# Side-chain replacements in a nanobody against a lasso peptide biosynthesis protein

The target was the lasso peptide biosynthesis B2 protein from a species of *Emticicia*.

Target sequence: MPALRKRLFAEAVCTSAIVKFSLLFMPFNKVSRWLGNRNLQVSETQIPSEKDIYLVETQKALKLCDKYTPWPTECYTQALTAKILLHKRAINSVLYIGFKKGENNHFEGHAWLISQSHVITGHCDFSQYQVHSFFS

Starting nanobody, numbered sequentially: EVQLVESGGGLVQPGGSLRLSCAASDYTSMIIPMGWYRQAPGKGREFVAAIAWSGNTYYADSVKGRFTISRDNSKNTVYLQMNSLRAEDTAVYYCAALSLARGLKEYWGQGTQVTVSS

Structure prediction before any mutation:
């Protein structure tokens, strides 16, 4: 338990840095490989019960990464990072991009990641958002 | 750098029609148009219309029944058909989009002037 948490935390820190720099400097078509297929509904295979620990520990690792890293970690960076970490463990997830009317009459975007009916990152009042795109 | 391309503004008489369009200028779909806001002289920017992935549309009360938002999925383009135009529709119309490449930031076009005047 503590060793896995430390390992996933280290992976989350490294991966989030790579994702953040890639979003700033690389062409999006290379970054989009991490997202998967846009707006394609795919049947989710139930994972073996021994992998349930990765859902919980990835969620915790992203919270620790956000708390202890010096760079700001937006919801989109967190969702992408978590998707990559779960993919390494053969765990499927769906990244959602939504929007709502924000304050001062502008759109406010949000990203969240769901796997096995669990919200891995980006938990909020989802009823306020309309889904723009999803990636599976 | 990806840019929004807006077109269709102009001068029109009351009761007339205009069709605005907004497309991302690149081939990667890094900016996804979502809808329209407008700003009349001396006023704050106000919501006009939006379209979700599901096809659901949303309109400000002041334009409902007169304006129709639509999307061409193949061209990453959003359209605003404006019918029965009134003087109070005079404003700069801004396309609003989300940028997937820059951490999910809101992106605005430069705006296109719509003037409804006799």

All structures were computed, and all effects came from comparing those predictions; nothing was measured.

## Variant 1

With aspartate in place of Ser29, threonine in place of Met34 and glutamate in place of Tyr58, the binder was predicted to bind more tightly, and became the baseline. In CDR1, Thr34 kept methionine's packing against target Phe99 and Phe107 but not His132, while Asp29 grazed target Phe28. In CDR2, Glu58 gave up a hydrogen bond to target Gln130 and brushed Lys101, a plausible charge partner. No single replacement could be credited.

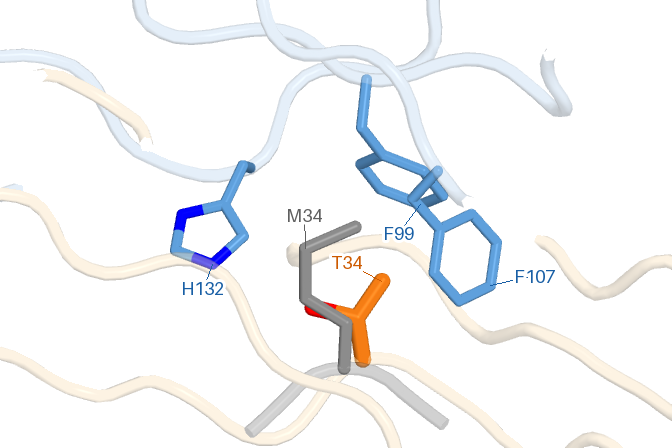
Threonine (new, orange) in place of Met34 (old, gray), with target Phe99, Phe107 and His132 (blue). Here and below, any dashes link polar atoms that lie close in one sampled model; the text counts only contacts that most of the models share.

## Variant 2

With glutamine in place of Leu98, modelled binding was weaker, so leucine stayed. This CDR3 position traded packing on target His132 for contact with Phe99 and a hydrogen bond to the Phe107 backbone. That bond apparently could not offset packing lost here and at binder Ala52 and Glu106.

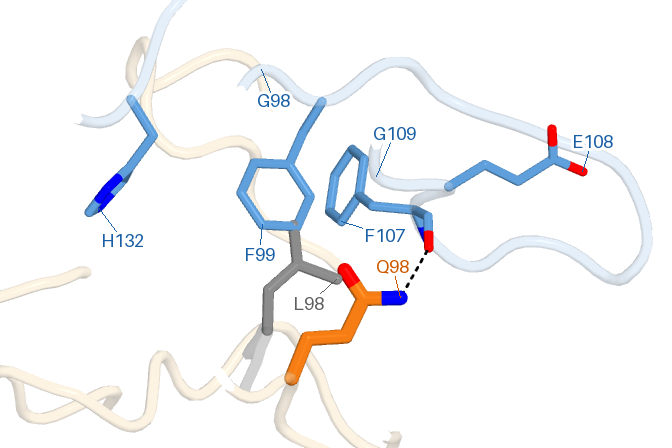
Glutamine in place of Leu98, with target Phe99, Phe107 and His132.

## Variant 3

With serine in place of both Met30 and Trp53, and arginine in place of Leu100, predicted affinity decreased, and the baseline stood. Ser30 still touched target Phe28, but Ser53 lost tryptophan's contacts with target Asn39 and Phe134. Arg100 left target Ile97 and Phe135 and brought positive charge near Arg38, suggesting repulsion.

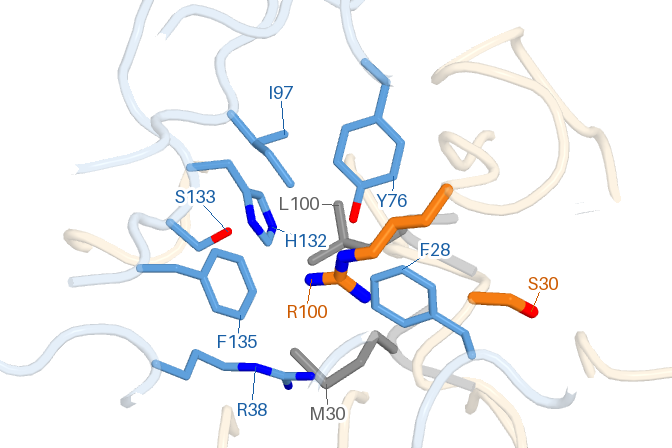
Arginine in place of Leu100 and serine in place of Met30, with target Phe28, Arg38 and Ile97.

## Variant 4

Serine in place of Gly35 and tyrosine in place of Leu100 made the modelled binder far less sticky, and both were dropped. The complex could not be placed reliably, leaving new contacts unknown. Gly35 had skimmed target Phe107, and Leu100 had nestled against target Phe28, Ile97 and Phe135, so either larger residue might have caused crowding.

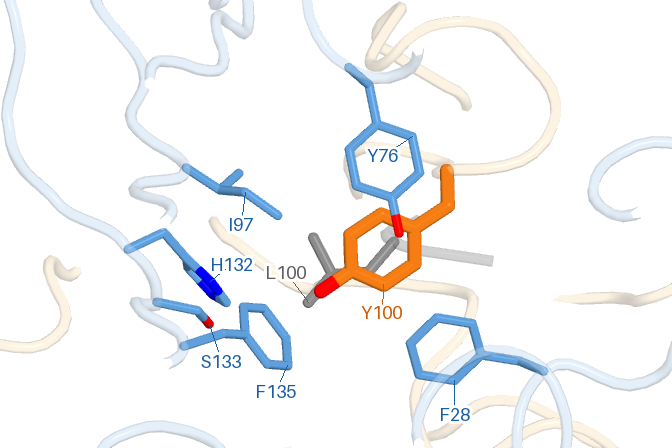
Tyrosine in place of Leu100, with target Phe28, Ile97 and Phe135.

## Variant 5

Modelling suggested that, with asparagine in place of Glu106 in CDR3, the binder gained affinity, and this became the baseline. Asn106 still packed against target His106 and Phe107 and bonded to the latter's backbone, but lost the hydrogen bond to His106. Binder Trp53 added packing on target Val131. These contacts did not clearly explain the gain.

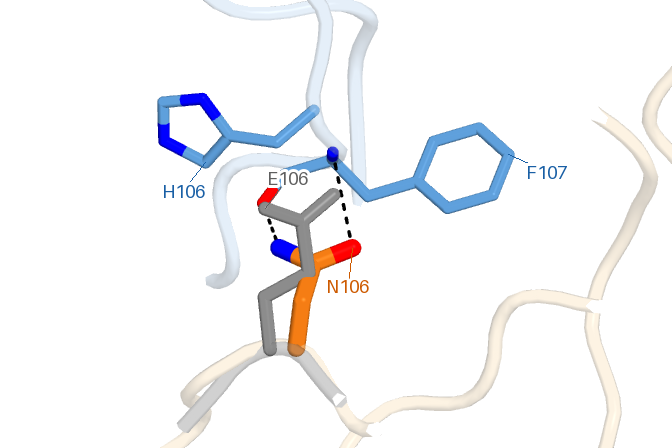
Asparagine in place of Glu106, with target His106 and Phe107.

## Variant 6

Next came serine in place of Met30 and arginine in place of Lys105. The predicted verdict was a gain, and both were kept. Ser30 still met target Phe28, and binder position 105 still lacked a stable partner. The benefit may have been indirect, since binder Pro33, Trp53 and Arg71 all picked up contacts with target His132.

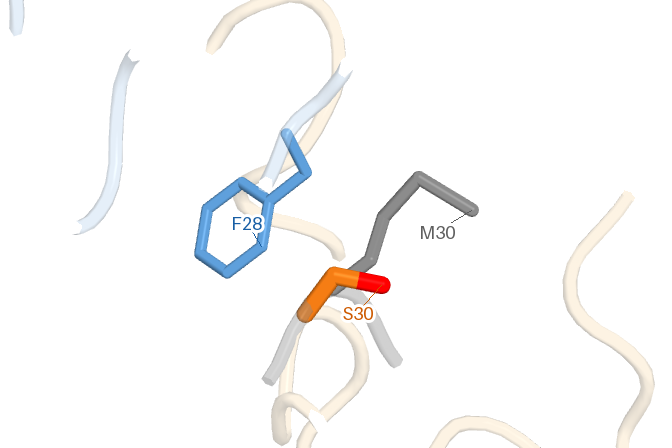
Serine in place of Met30, with target Phe28.

## Variant 7

With serine in place of Trp53, the binder was predicted to bind less tightly, so tryptophan remained. This large CDR2 residue had spanned target Asn39, Val131, His132 and Phe134. Serine reached only His132, and a hydrogen bond to that backbone seemed a poor exchange for broad packing.

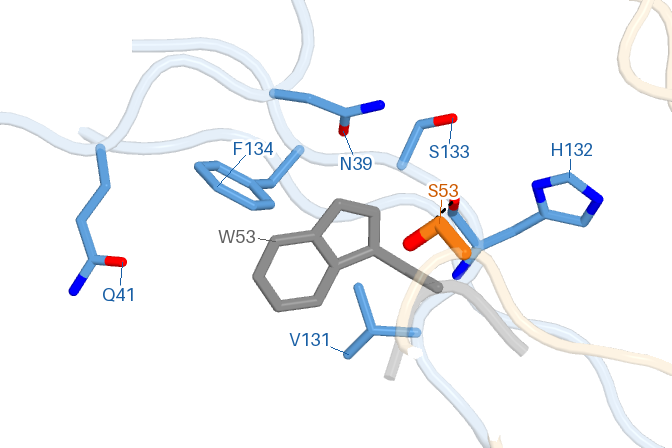
Serine in place of Trp53, with target Asn39, Val131, His132 and Phe134.

## Variant 8

With asparagine in place of Pro33, modelled binding was far weaker, and the variant was discarded. This CDR1 position lost its backbone hydrogen bond to target His132 and settled against Phe107, while binder Thr34 left target Phe99 and Phe107. A polar amide probably suited this aromatic patch poorly.

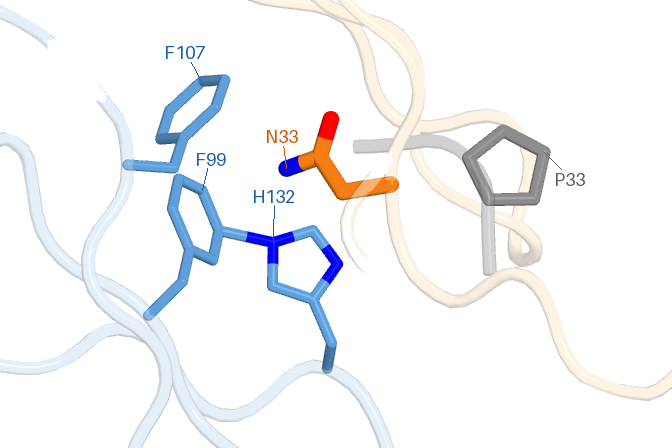
Asparagine in place of Pro33, with target Phe99, Phe107 and His132.

## Variant 9

With isoleucine in place of Ala52 and alanine in place of Gly103, predicted affinity fell sharply, and neither was kept. No dependable binding arrangement emerged. Ala52 had rested on target Phe99 and Gln130, and Gly103 had lain near target Leu23, Glu74 and Tyr76. Either site may have lacked room.

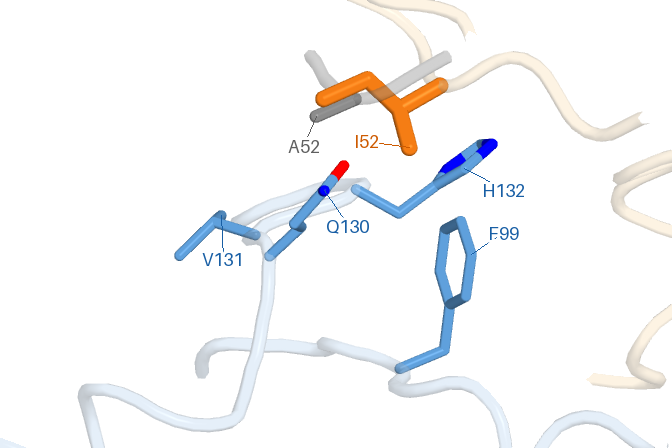
Isoleucine in place of Ala52, with target Phe99 and Gln130.

## Variant 10

Tyrosine in place of Ala101 left the modelled binder about as sticky as the baseline, which stood. Both residues packed against target Phe28 from CDR3, so the larger ring found no additional partner.

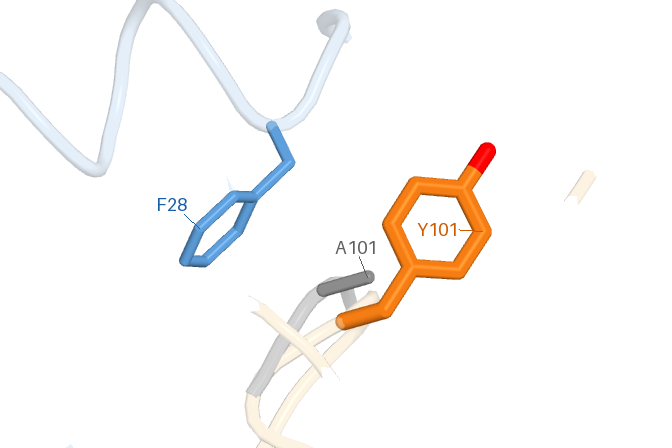
Tyrosine in place of Ala101, with target Phe28.

## Variant 11

Modelling suggested that, with valine in place of Pro33, the binder gained affinity, giving a new baseline. Like asparagine, valine lost the backbone bond to target His132, but it laid a nonpolar side chain on both Phe99 and Phe107, probably a better chemical match. Nearby, binder Ile32 reached target Ile97, and the backbones of binder Asp29 and Ile31 bonded to target Arg38, although Asp29 lost its salt bridge there.

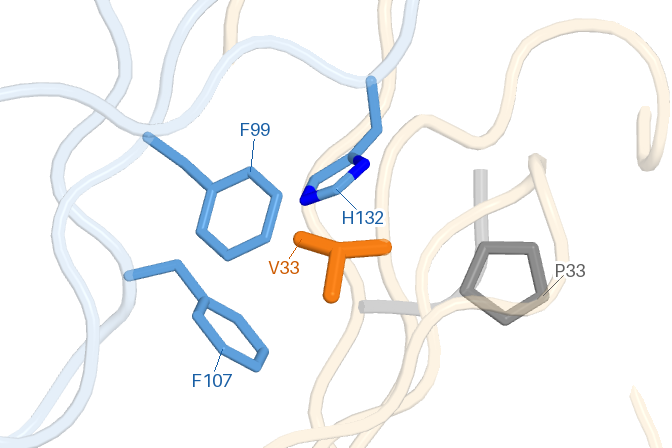
Valine in place of Pro33, with target Phe99, Phe107 and His132.

## Variant 12

This variant put serine in place of Gly35 and histidine in place of Leu98. The predicted verdict was a large loss, and both were dropped. The original residues had bordered target Phe107, where added polarity or bulk may have been unwelcome, but the complex was too uncertain to tell.

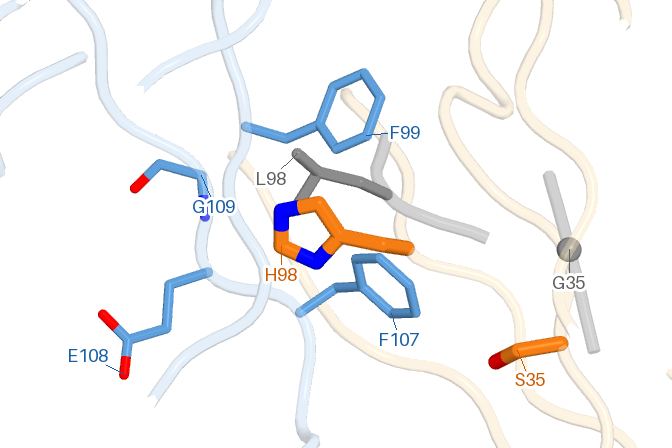
Histidine in place of Leu98 and serine in place of Gly35, with target Phe99 and Phe107.

## Variant 13

With isoleucine in place of Gly35, the binder was predicted to bind far less tightly, so glycine stayed. Ile35 packed against target Phe107, but binder framework residue Tyr37 lost its packing on target Asn105, His106 and Phe107. The added bulk seemingly pushed this target loop away from Tyr37.

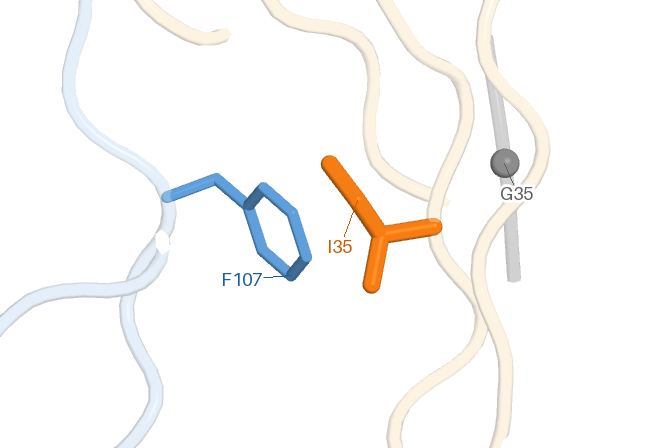
Isoleucine in place of Gly35, with target Phe107.

## Variant 14

With aspartate in place of Asn106, modelled binding was about as strong as before, and asparagine was retained. Aspartate only grazed target His106 and Phe107 and lost the hydrogen bond to the Phe107 backbone. The contacts did not explain why this cost so little.

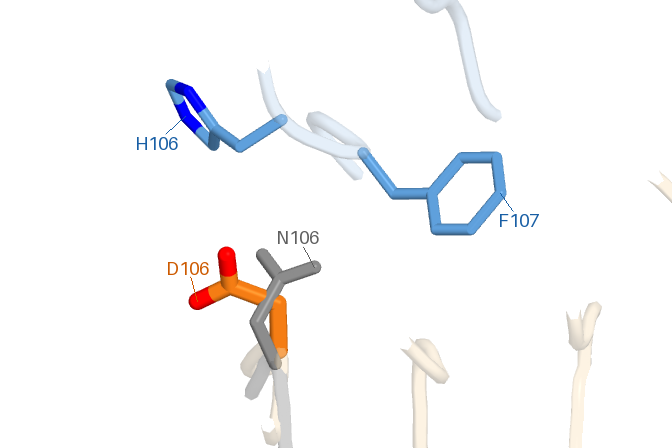
Aspartate in place of Asn106, with target His106 and Phe107.

## Variant 15

With lysine in place of Asp29, predicted affinity was roughly maintained, and the baseline stood. Lys29 touched target Phe28 and kept the hydrogen bond to Arg38. That bond used the binder's backbone, which may explain why reversing the charge was tolerated.

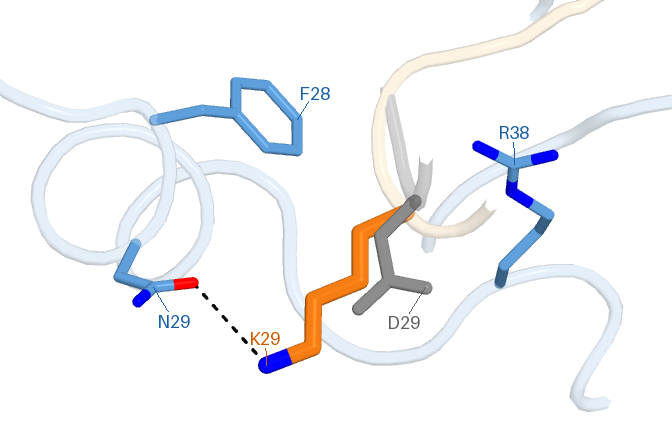
Lysine in place of Asp29, with target Phe28 and Arg38.

## Variant 16

Threonine in place of Leu98, isoleucine in place of Leu104 and leucine in place of Asn106 made the modelled binder far less sticky, and none was kept. The original CDR3 residues had together covered target Tyr76, His106, Phe107, Gly109 and His110. Without a trustworthy structure, the cause remained unresolved.

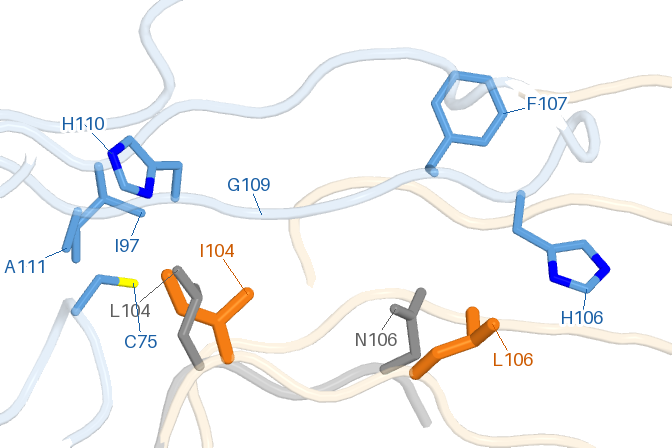
Isoleucine in place of Leu104 and leucine in place of Asn106, with target His106, Phe107, Gly109 and His110.

## Variant 17

Modelling suggested that, with isoleucine in place of Val33, aspartate in place of Glu58 and arginine in place of Leu100, the binder lost much affinity, so the baseline stood. Ile33 preserved packing on target Phe99 and Phe107, and Asp58 the salt bridge to target Lys101. Arg100 lost target Tyr76 and Phe135 and again approached Arg38, making it the likeliest cause, though it was never tested alone.

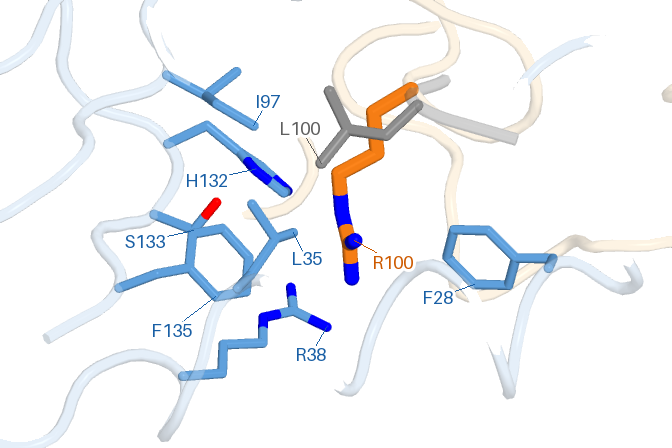
Arginine in place of Leu100, with target Phe28, Arg38, Ile97 and Phe135.

## What this target wants

The best design was variant 11, predicted to bind far better than the start. It carried Asp29, Ser30, Val33, Thr34, Glu58, Arg105 and Asn106.

Final sequence: EVQLVESGGGLVQPGGSLRLSCAASDYTDSIIVTGWYRQAPGKGREFVAAIAWSGNTEYADSVKGRFTISRDNSKNTVYLQMNSLRAEDTAVYYCAALSLARGLRNYWGQGTQVTVSS

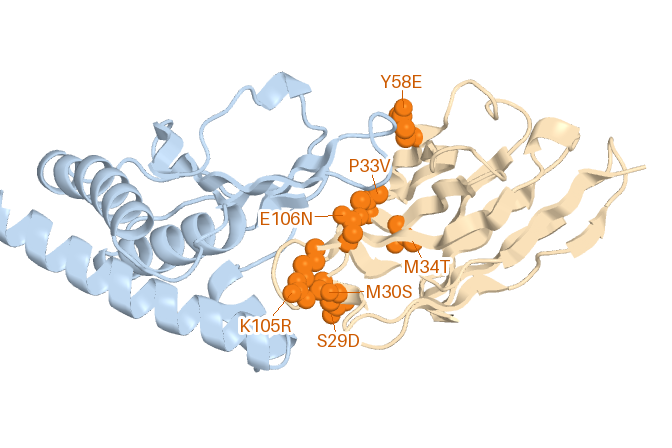
The final complex, with the target pale blue, the binder pale orange and side chains changed from the start as orange spheres.

The predictions favored nonpolar side chains on two target patches: binder Val33 and Leu98 at the Phe99 and Phe107 patch, and binder Leu100 against target Phe28, Tyr76, Ile97 and Phe135. They also favored a broad aromatic at binder position 53, and glycine at 35, which apparently let Tyr37 reach the target loop from Asn105 to Phe107. In the preferred design, binder Asn106 bonded to that loop's backbone, and acidic Glu58 paired with target Lys101. Binder positions 29 and 101 tolerated quite different side chains.

The predictions disfavored polar amides at binder positions 33 and 98, bulk at 35 and serine at 53. On the weaker evidence of combined replacements, they also argued against positive charge at binder position 100, close to target Arg38.